# Changing an antibody's interface with a cold-shock domain protein

The target is a cold-shock domain (CSD) protein from Sphingomonadales, and the binder is an antibody Fv.

Target sequence: MSHFGKIKWYNSGKGSGTILPEEGGDALPFRKSDLQQEGQEPKSDQRYSYETSEVDGGKKRAVNLRQQGESQTVEEQARAQQG

Starting design: VH: QVQLVQSGAEVKKPGASVKVSCKASGYTFTDDLIHWVRQAPGQGLEWMGYINPKDGKTKYAQNFQDRVTMTRDTSISTAYMELSRLRSDDTAVYYCAREDDERALMGPDYWGQGTTVTVSS VL: DIVMSQSPSSLSASVGDRVTITCKSSQSLSEKYDIKFFLAWYQQKPGKSPKLLIYWASNRLSGVPDRFSGSGSGTDFTLTISSLQPEDFATYYCQQDGDVSTFGQGTKLEIK

Folding the sequences together gives this model.
Amino acid sequence: MSHFGKIKWYNSGKGSGTILPEEGGDALPFRKSDLQQEGQEPKSDQRYSYETSEVDGGKKRAVNLRQQGESQTVEEQARAQQG
Amino acid sequence: QVQLVQSGAEVKKPGASVKVSCKASGYTFTDDLIHWVRQAPGQGLEWMGYINPKDGKTKYAQNFQDRVTMTRDTSISTAYMELSRLRSDDTAVYYCAREDDERALMGPDYWGQGTTVTVSS
Amino acid sequence: DIVMSQSPSSLSASVGDRVTITCKSSQSLSEKYDIKFFLAWYQQKPGKSPKLLIYWASNRLSGVPDRFSGSGSGTDFTLTISSLQPEDFATYYCQQDGDVSTFGQGTKLEIK
């Protein structure tokens, strides 16, 4: 199930960061290998879609992160992909 | 199973350098960070830095910045830490430790056995 | 650098006791870095390498007994051992592992 959030911070040296869910709740950790778009370096406040994965003790992390366009609606995204 | 096997004990004089090796097995060497941490006799843990084996990028603790060099050889899954201009207060056990990429921001989970470096005149 | 201050420096206790070790960071990291995702606890016995117990402030590593628990946020973090066992007498360290990692100075837990 896909979720949406904004990057809180990212450390390029370690290849790790956190994303704040738009739905609320705690930030989720993620790593560079969870970024689906090659060569991408997340920046604070950028919007990403993501999925959750469970780790030891039932805590969650973000996986399959994809950057979303700024200010785009779902309809605008669909038209851009067609064009 | 994950293993980090370090080189043997060393005795050095002040002003010399030491290079400690850390050979990894049981996982994909280039996927996980390697940290270096030392512990002087009777003292706590002191972080020295890390290396990312995939690209060789490093981050060093400020008080080691001018004396430490961390490298790796991906062909033999081995990380190295070299400390130069040794002083007697560099006498310590030096550990390598891997930080598991899968859990992100976990901290080092598997540690080498440690390498004792003794610096004396 | 973020300084991690542990207390107490040493603690004497008996088997079966409940003990609490605290760790304070010099900066509040929960708002900027979500420090709970950097905060780890280690156990070290004499002559042995450190062993990871808790990561993300409160998440037990697989295989760690459930008598160990971690909690806290902001600047204040705790490790609690609910009922001490003989094998728990060791030195415990907290660590923040953001960008530049730092360890607390350690807490030696001794048998009374």
């Amino acid at each position: 199930m896909s979720h949406f959030g904004k990057i809180k911070w990212y450390n390029s040296g370690k290849g790790s960061g956190t994303i704040l869910p738009e739905e609320g709740g705690d930030a989720l950790p993620f790593r560079k290998s969870d970024l689906q778009q090659e060569g991408q370096e997340p920046k604070s406040d950028q919007r990403y879609s993501y999925e959750t994965s469970e780790v030891d003790g039932g805590k969650k992390r973000a996986v399959n992160l994809r950057q979303q366009g700024e200010s785009q609606t779902v309809e605008e995204q669909a038209r851009a992909q067609q064009g | 199973q994950v293993q980090l096997v370090q080189s043997g004990a060393e005795v050095k004089k002040p002003g010399a350098s030491v290079k400690v090796s850390c050979k990894a097995s049981g996982y994909t060497f280039t996927d996980d960070l390697i940290h270096w941490v030392r512990q002087a006799p009777g003292q706590g843990l002191e972080w020295m830095g890390y290396i990312n084996p995939k690209d060789g990028k490093t981050k060093y603790a400020q008080n080691f910045q001018d004396r430490v060099t961390m490298t790796r050889d991906t062909s033999i899954s081995t990380a190295y830490m070299e400390l130069s201009r040794l002083r007697s207060d560099d006498t310590a056990v030096y550990y390598c430790a891997r930080e598991d990429d899968e859990r992100a921001l976990m901290g080092p989970d598997y540690w080498g056995q440690g390498t004792t470096v003794t610096v004396s005149s | 650098d973020i300084v991690m201050s542990q207390s107490p420096s040493s603690l004497s206790a008996s088997v079966g006791d409940r003990v609490t070790i605290t760790c304070k960071s010099s900066q509040s990291l929960s708002e900027k870095y979500d420090i709970k995702f950097f905060l780890a606890w280690y156990q070290q016995k004499p002559g042995k390498s450190p062993k990871l117990l808790i990561y993300w402030a409160s998440n037990r590593l697989s295989g760690v007994p459930d008598r160990f628990s971690g909690s806290g946020s902001g600047t204040d973090f705790t490790l609690t051992i609910s009922s001490l066992q003989p094998e728990d007498f060791a030195t415990y360290y907290c660590q923040q592992d953001g960008d530049v990692s730092t360890f607390g100075q350690g807490t030696k837990l001794e048998i009374k």

The site lies mostly on the target's strands and loops. It combines nonpolar surfaces (W9, A27, P29, V55) with many basic residues (K8, K14, R31, K59, K60, R61) and the acidic D26 and D56. Numbering runs sequentially along each chain.

All structures and outcomes here are computed predictions, with no laboratory measurement behind them. Each design is built on, and compared with, the best design so far.

## Light-chain S30M + E31Q + N59D

Light-chain S30 and E31 make backbone hydrogen bonds to target K8, while light-chain N59 bonds to the target's D56 backbone and touches its K59. With these changes, predicted binding would be severely compromised. No reliable placement emerges, so contacts cannot explain the loss. The starting design stays.

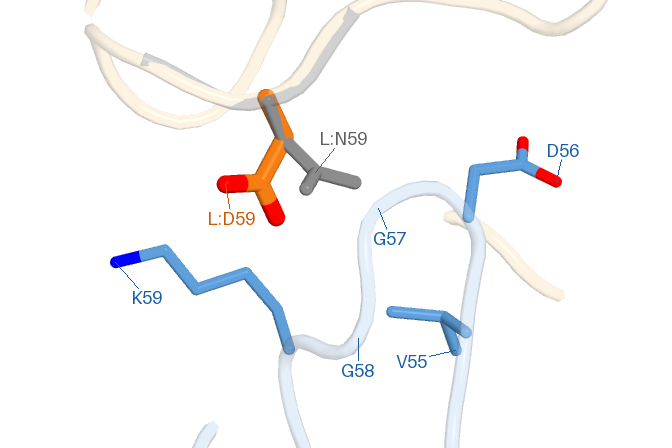
Light-chain N59D overlaid on the earlier pose near target D56 and K59, with the old side chain gray, the new one orange and target residues blue. Each close-up shows one of several predicted models, with close polar atoms joined by dashes; the text counts only contacts that most of the models share.

## Light-chain E31Y + N59Y + D97Y

Tyrosines replace light-chain E31, N59 and D97, which contact target K8, D56 and K14 respectively. Predicted binding after these changes: sharply reduced. Light-chain Y31 finds no lasting partner, Y59 rests on target K59, and Y97 keeps a backbone bond to target K14 but loses the aspartate's salt bridge. Removing acids beside lysines plausibly contributes.

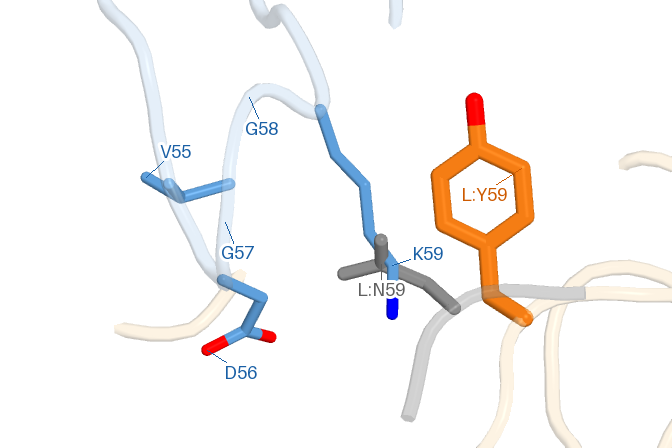
Light-chain N59Y near target V55, D56 and K59.

## Heavy-chain M106T + light-chain F38I + N59W

Heavy-chain M106 has no stable contact, light-chain F38 lies against target W9, and light-chain N59 meets target D56 and K59. This variant is predicted to bind more tightly and becomes the best design so far. Heavy-chain T106 grazes target K14 and S16, light-chain I38 still meets W9, and light-chain W59 lies against target K59 and K60. Its broad ring may suit those lysines' hydrocarbon stems, though no single change can be credited.

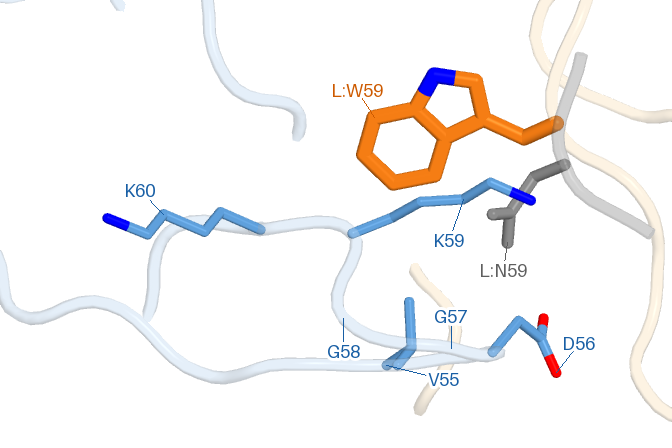
Light-chain N59W near target D56, K59 and K60.

## Heavy-chain R103N + G107E

In CDR-H3, R103 touches target V55 and forms a salt bridge with target D56, while G107 has no regular partner. If both were changed, binding would be expected to weaken. Neither new residue holds a contact. The lost charge pair is a likely cause.

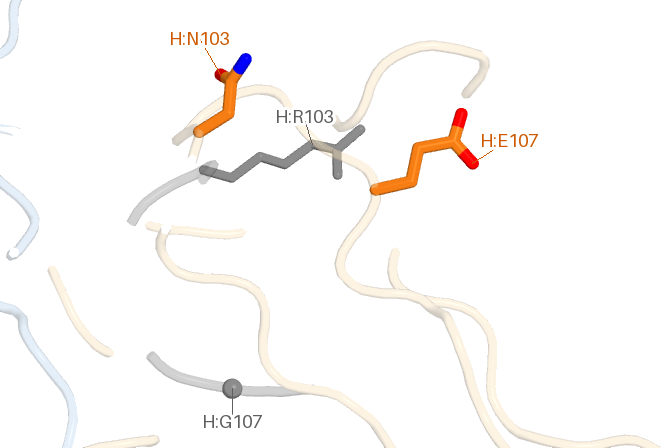
Heavy-chain R103N + G107E, with the old binder overlaid on the new pose and no target residue near enough to show.

## Light-chain W59Y + G98Y

Light-chain W59 covers target K59 and K60, and light-chain G98 only brushes target N11 and K14. Modelled binding after these changes: reduced. Light-chain Y98 gains contact with target W9 and N11, but light-chain Y59 keeps only target K59. The smaller ring may cost more than the added one supplies.

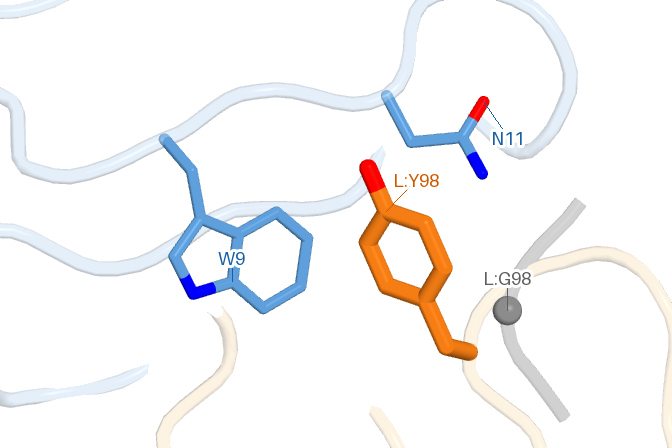
Light-chain G98Y beside target W9 and N11.

## Heavy-chain L33F + R103L + light-chain W59R

Heavy-chain L33 touches target K14, heavy-chain R103 pairs with target D56, and light-chain W59 covers target K59 and K60. This variant is predicted to bind far less tightly. Heavy-chain F33 still meets K14, but L103 disengages, light-chain R59 hardly reaches target K59, and backbone bonds to target R61 disappear. Losing a salt bridge and placing arginine near lysines may both hurt.

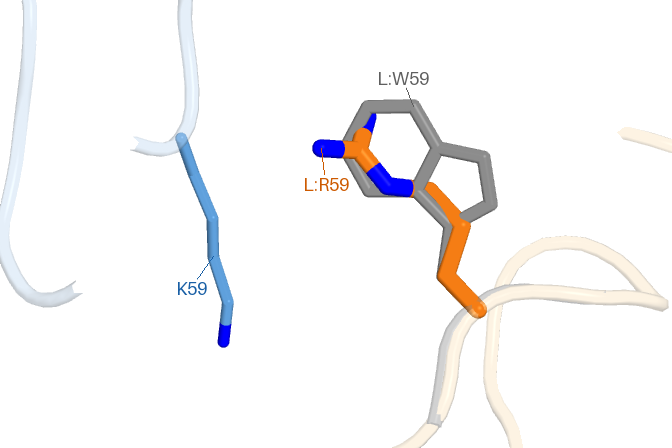
Light-chain W59R near target K59, with the old binder overlaid on the new pose.

## Light-chain Y33D + W59Y

Light-chain Y33 lies against target W9 and hydrogen-bonds to target N11, while light-chain W59 covers the two target lysines. With both replaced, predicted binding would suffer. Light-chain D33 loses contact, and Y59 touches target V55 and K59. Aspartate probably offers too little nonpolar surface for W9, although the two effects cannot be separated.

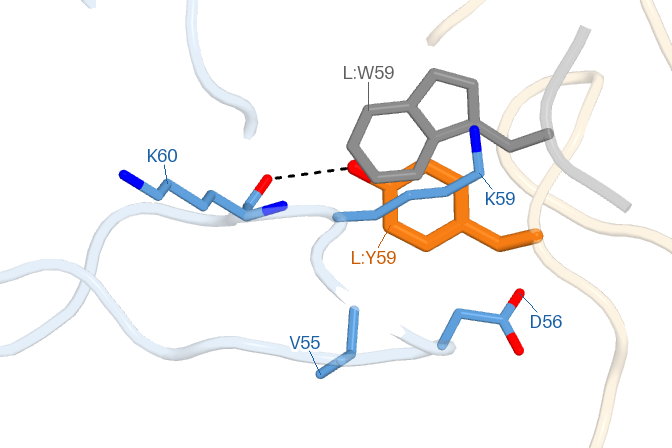
Light-chain W59Y near target V55, K59 and K60.

## Heavy-chain L33F + E102D + light-chain G98Y

Heavy-chain L33 touches target K14, heavy-chain E102 makes a backbone bond to target R61, and light-chain G98 skims target N11 and K14. Predicted binding after these changes: improved, and all three carry forward. Both heavy-chain contacts persist, while light-chain Y98 settles against target W9 and N11, with a backbone bond to the latter. Larger rings may fill the interface better. Both also appear in weaker designs above, so a losing combination need not condemn each member.

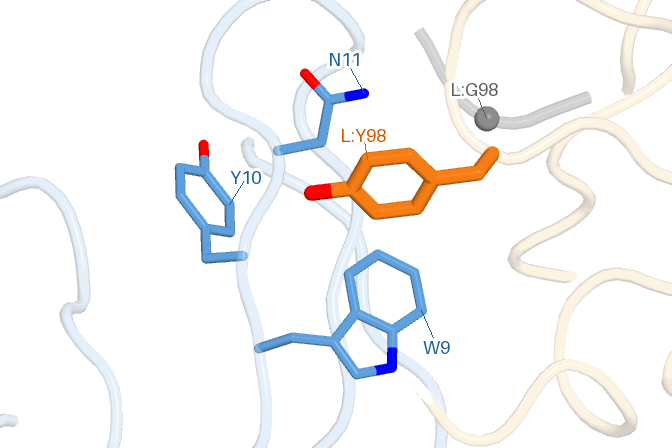
Light-chain G98Y beside target W9, Y10 and N11.

## Heavy-chain Y50N + light-chain W59Q

Heavy-chain Y50 leans on target K14, and light-chain W59 now meets target V55 and K59. If both became amides, binding would be expected to fall steeply. The complex has no dependable pose from which to read contacts. Losing two aromatic surfaces is a possible explanation.

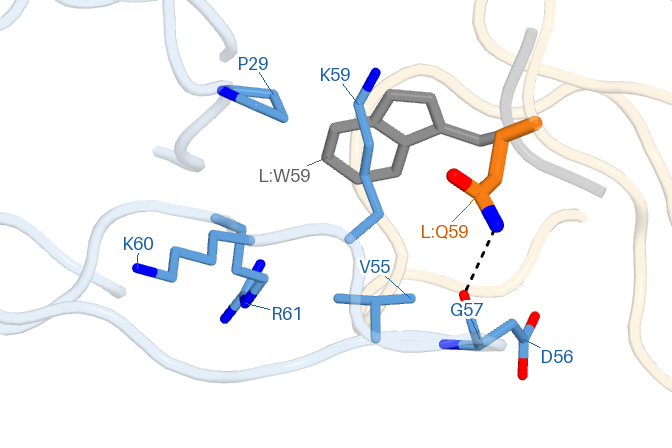
Light-chain W59Q near target P29, V55 and K59.

## Heavy-chain Y50A + light-chain F37M

Heavy-chain Y50 touches target K14, and light-chain F37 sits against target T18 and A27. Computed binding after these changes: reduced. Neither replacement maintains contact, and the salt bridge from light-chain K36 to target D26 also goes. Alanine is probably too short, and flexible methionine may substitute poorly for a flat ring.

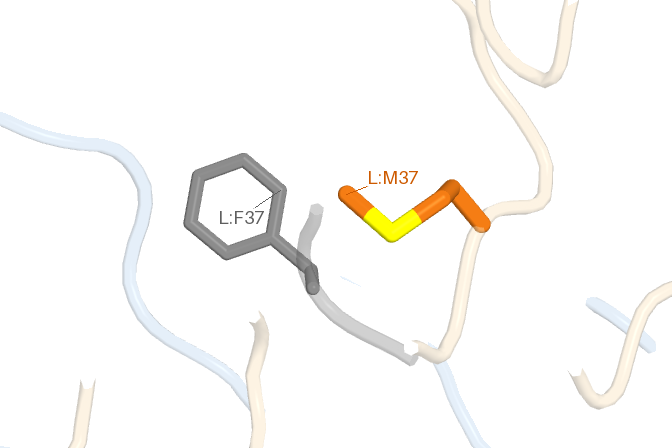
Light-chain F37M, with the old binder overlaid on the new pose and no target residue within drawing range.

## Heavy-chain D102W + light-chain K36Y

Heavy-chain D102 makes a backbone bond to target R61, and light-chain K36 pairs with target D26. This variant is predicted to bind about as tightly as the best design so far, and is not kept. Heavy-chain W102 retains the bond and adds contact with target V55, while light-chain Y36 disengages. Gain and loss may cancel, or neither side chain may matter much.

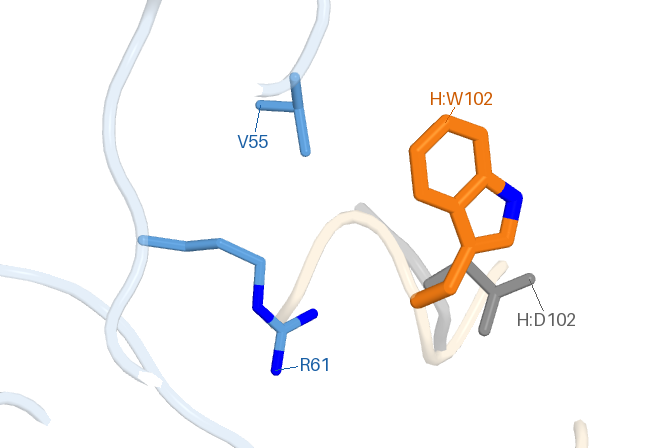
Heavy-chain D102W beside target V55 and R61.

## Heavy-chain H35F + R103Y + light-chain F37L

Heavy-chain H35 grazes target K14, heavy-chain R103 pairs with target D56, and light-chain F37 covers target T18 and A27. With these changes, modelled binding would be badly compromised. Heavy-chain F35 meets K14 more fully, but Y103 lacks a partner and light-chain L37 only skims its patch. The lost salt bridge and thinner packing probably outweigh the gain.

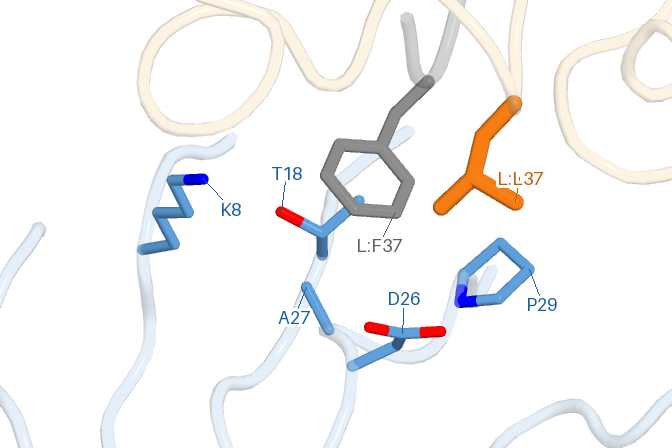
Light-chain F37L near target T18, A27 and P29.

## Heavy-chain D109A + light-chain K36S

Heavy-chain D109 has no lasting target contact, while light-chain K36 forms its salt bridge with target D26. Predicted binding after these changes: improved, making this the best design so far. Neither new residue engages the target. Elsewhere, heavy-chain T106 gains contact with target R31 and light-chain D34 with target K8, while light-chain Y98 loses its packing. These shifts do not clearly explain the gain, but the D26 bridge appears dispensable.

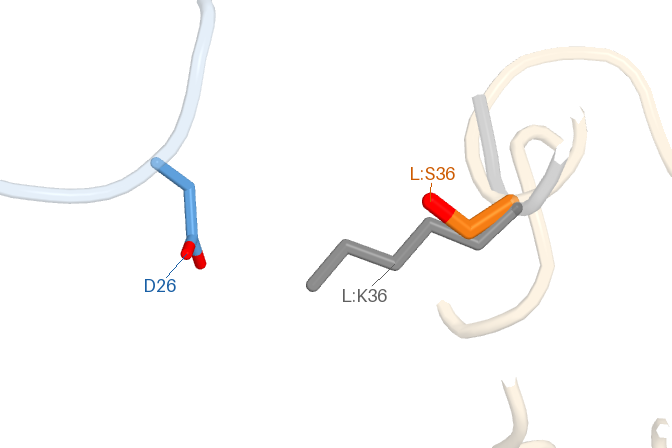
Light-chain K36S near target D26.

## Light-chain I35L + W59Y + L61E

Light-chain I35 has no regular partner, W59 now spans target P29, V55 and K59, and L61 brushes target D56. This variant is expected to bind much less tightly. Light-chain Y59 meets target D56 and K59, L35 and E61 hold no contact, and heavy-chain R103 loses its packing against D56. A smaller ring and an acid near the target's aspartate may both disturb this patch.

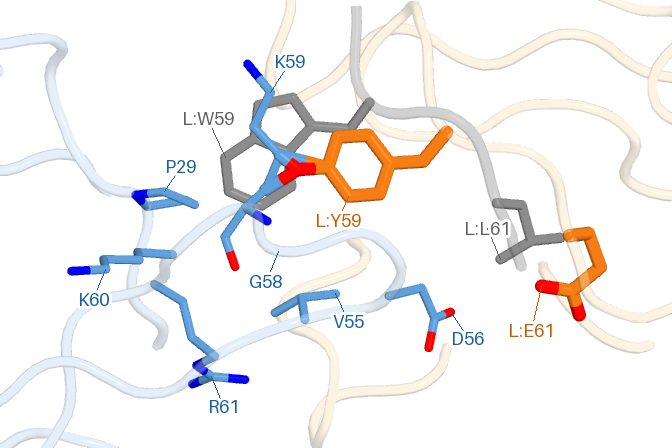
Light-chain W59Y + L61E near target P29, V55, D56 and K59.

## Light-chain Y55P + Y98K

Light-chain Y55, a framework residue, touches and hydrogen-bonds to target D56, while light-chain Y98 has a backbone bond to target N11. If both were replaced, predicted binding would decline. Light-chain P55 loses contact, and K98 only grazes target N11 and K14. Proline cannot supply tyrosine's hydroxyl, and lysine probably suits this basic neighbourhood poorly.

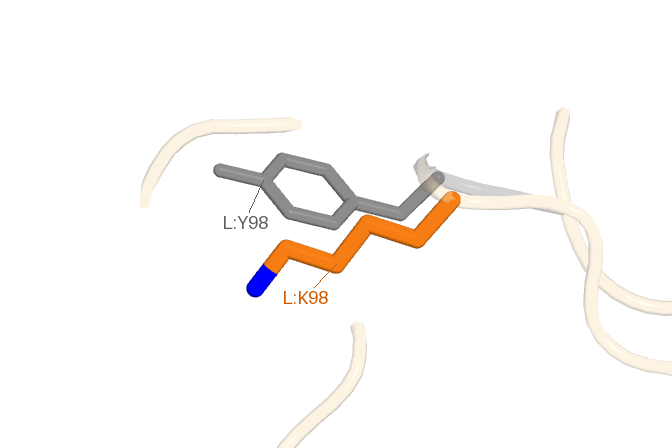
Light-chain Y98K, with no target residue close enough to appear.

## Heavy-chain A104Q + light-chain W56V

Heavy-chain A104 nestles among target P29, R31 and R61, and light-chain W56 also touches P29. Modelled binding after these changes: greatly reduced. Heavy-chain Q104 adds hydrogen bonds to the target's D34 and its F30 and R31 backbone, but light-chain V56 disengages and the salt bridge to target K8 disappears. Crowding by glutamine or loss of the ring may outweigh the new bonds.

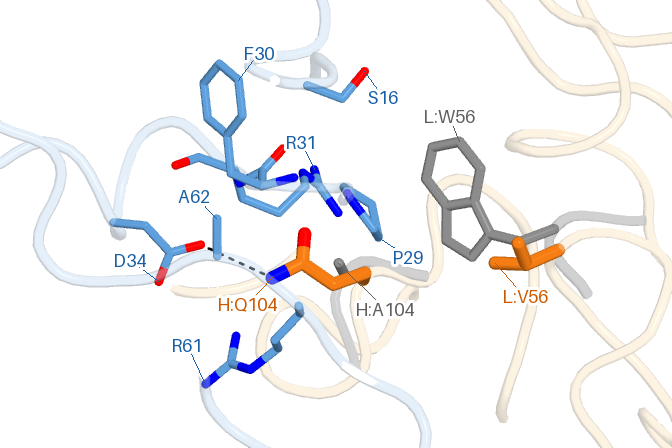
Heavy-chain A104Q + light-chain W56V near target P29, F30, R31, D34 and R61.

## Heavy-chain F33Y + D100S + light-chain L61E

Heavy-chain F33 rests on target K14, heavy-chain D100 has no stable contact, and light-chain L61 brushes target D56. This variant is predicted to bind far less tightly. Heavy-chain Y33 and S100 make only glancing contacts, while light-chain E61 sits close to the like-charged target D56. Repulsion there and looser packing on K14 are plausible causes.

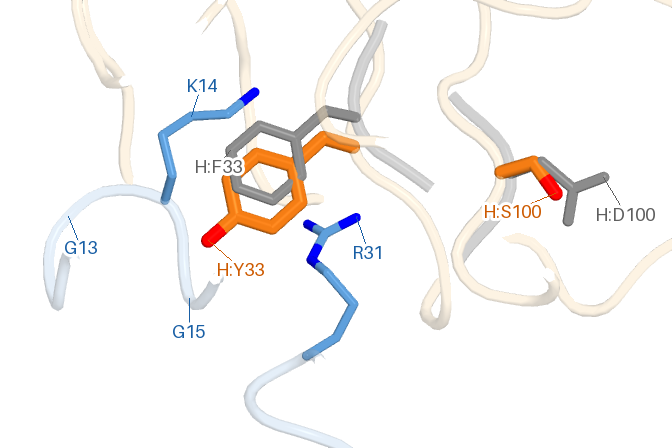
Heavy-chain F33Y + D100S near target G13, K14 and R31.

## The final design and what the target favors

The best design overall carries heavy-chain L33F + E102D + M106T + D109A and light-chain K36S + F38I + N59W + G98Y. Its interface is confidently modelled, and its predicted binding is far better than the starting design's.

Final design: VH: QVQLVQSGAEVKKPGASVKVSCKASGYTFTDDFIHWVRQAPGQGLEWMGYINPKDGKTKYAQNFQDRVTMTRDTSISTAYMELSRLRSDDTAVYYCAREDDDRALTGPAYWGQGTTVTVSS VL: DIVMSQSPSSLSASVGDRVTITCKSSQSLSEKYDISFILAWYQQKPGKSPKLLIYWASWRLSGVPDRFSGSGSGTDFTLTISSLQPEDFATYYCQQDYDVSTFGQGTKLEIK

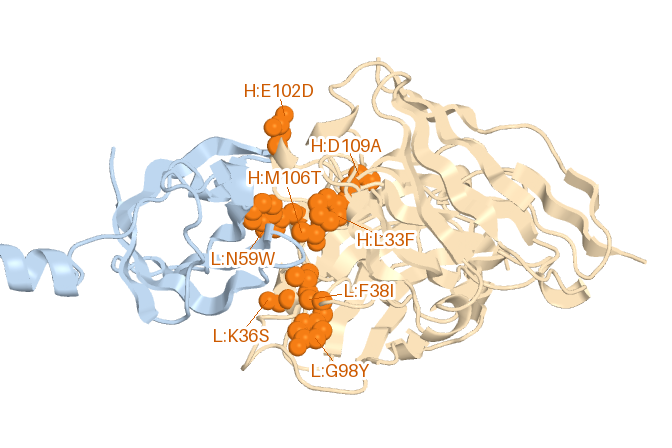
The whole final complex, with the target pale blue, the binder pale orange and side chains that differ from the start as orange spheres.

Because the changes come in groups, preferences at single positions are inferences. The predictions favor broad rings against nonpolar patches and lysine stems: light-chain W56 and W59 around target P29, V55 and K59, light-chain F37 on target A27, light-chain Y33 on target W9, and heavy-chain F33 and Y50 on target K14. Light-chain I38 and Y98 fit beside target W9 and N11, and the small heavy-chain A104 suits its place among target P29, R31 and R61.

They also favor selected polar partners, especially heavy-chain R103 and light-chain Y55 for target D56. Heavy-chain E99 and D101 pair with target R31, and light-chain D34 and D97 with target K8 and K14, although of these acids only D97 is ever varied. Heavy-chain position 102 bonds through backbone and tolerates different side chains, and target D26 seems to need no partner.

The predictions disfavor shrinking the contact rings at light-chain positions 33, 37, 56 and 59 or heavy-chain position 50, removing heavy-chain R103, and placing like charges beside target D56 or the target's lysines.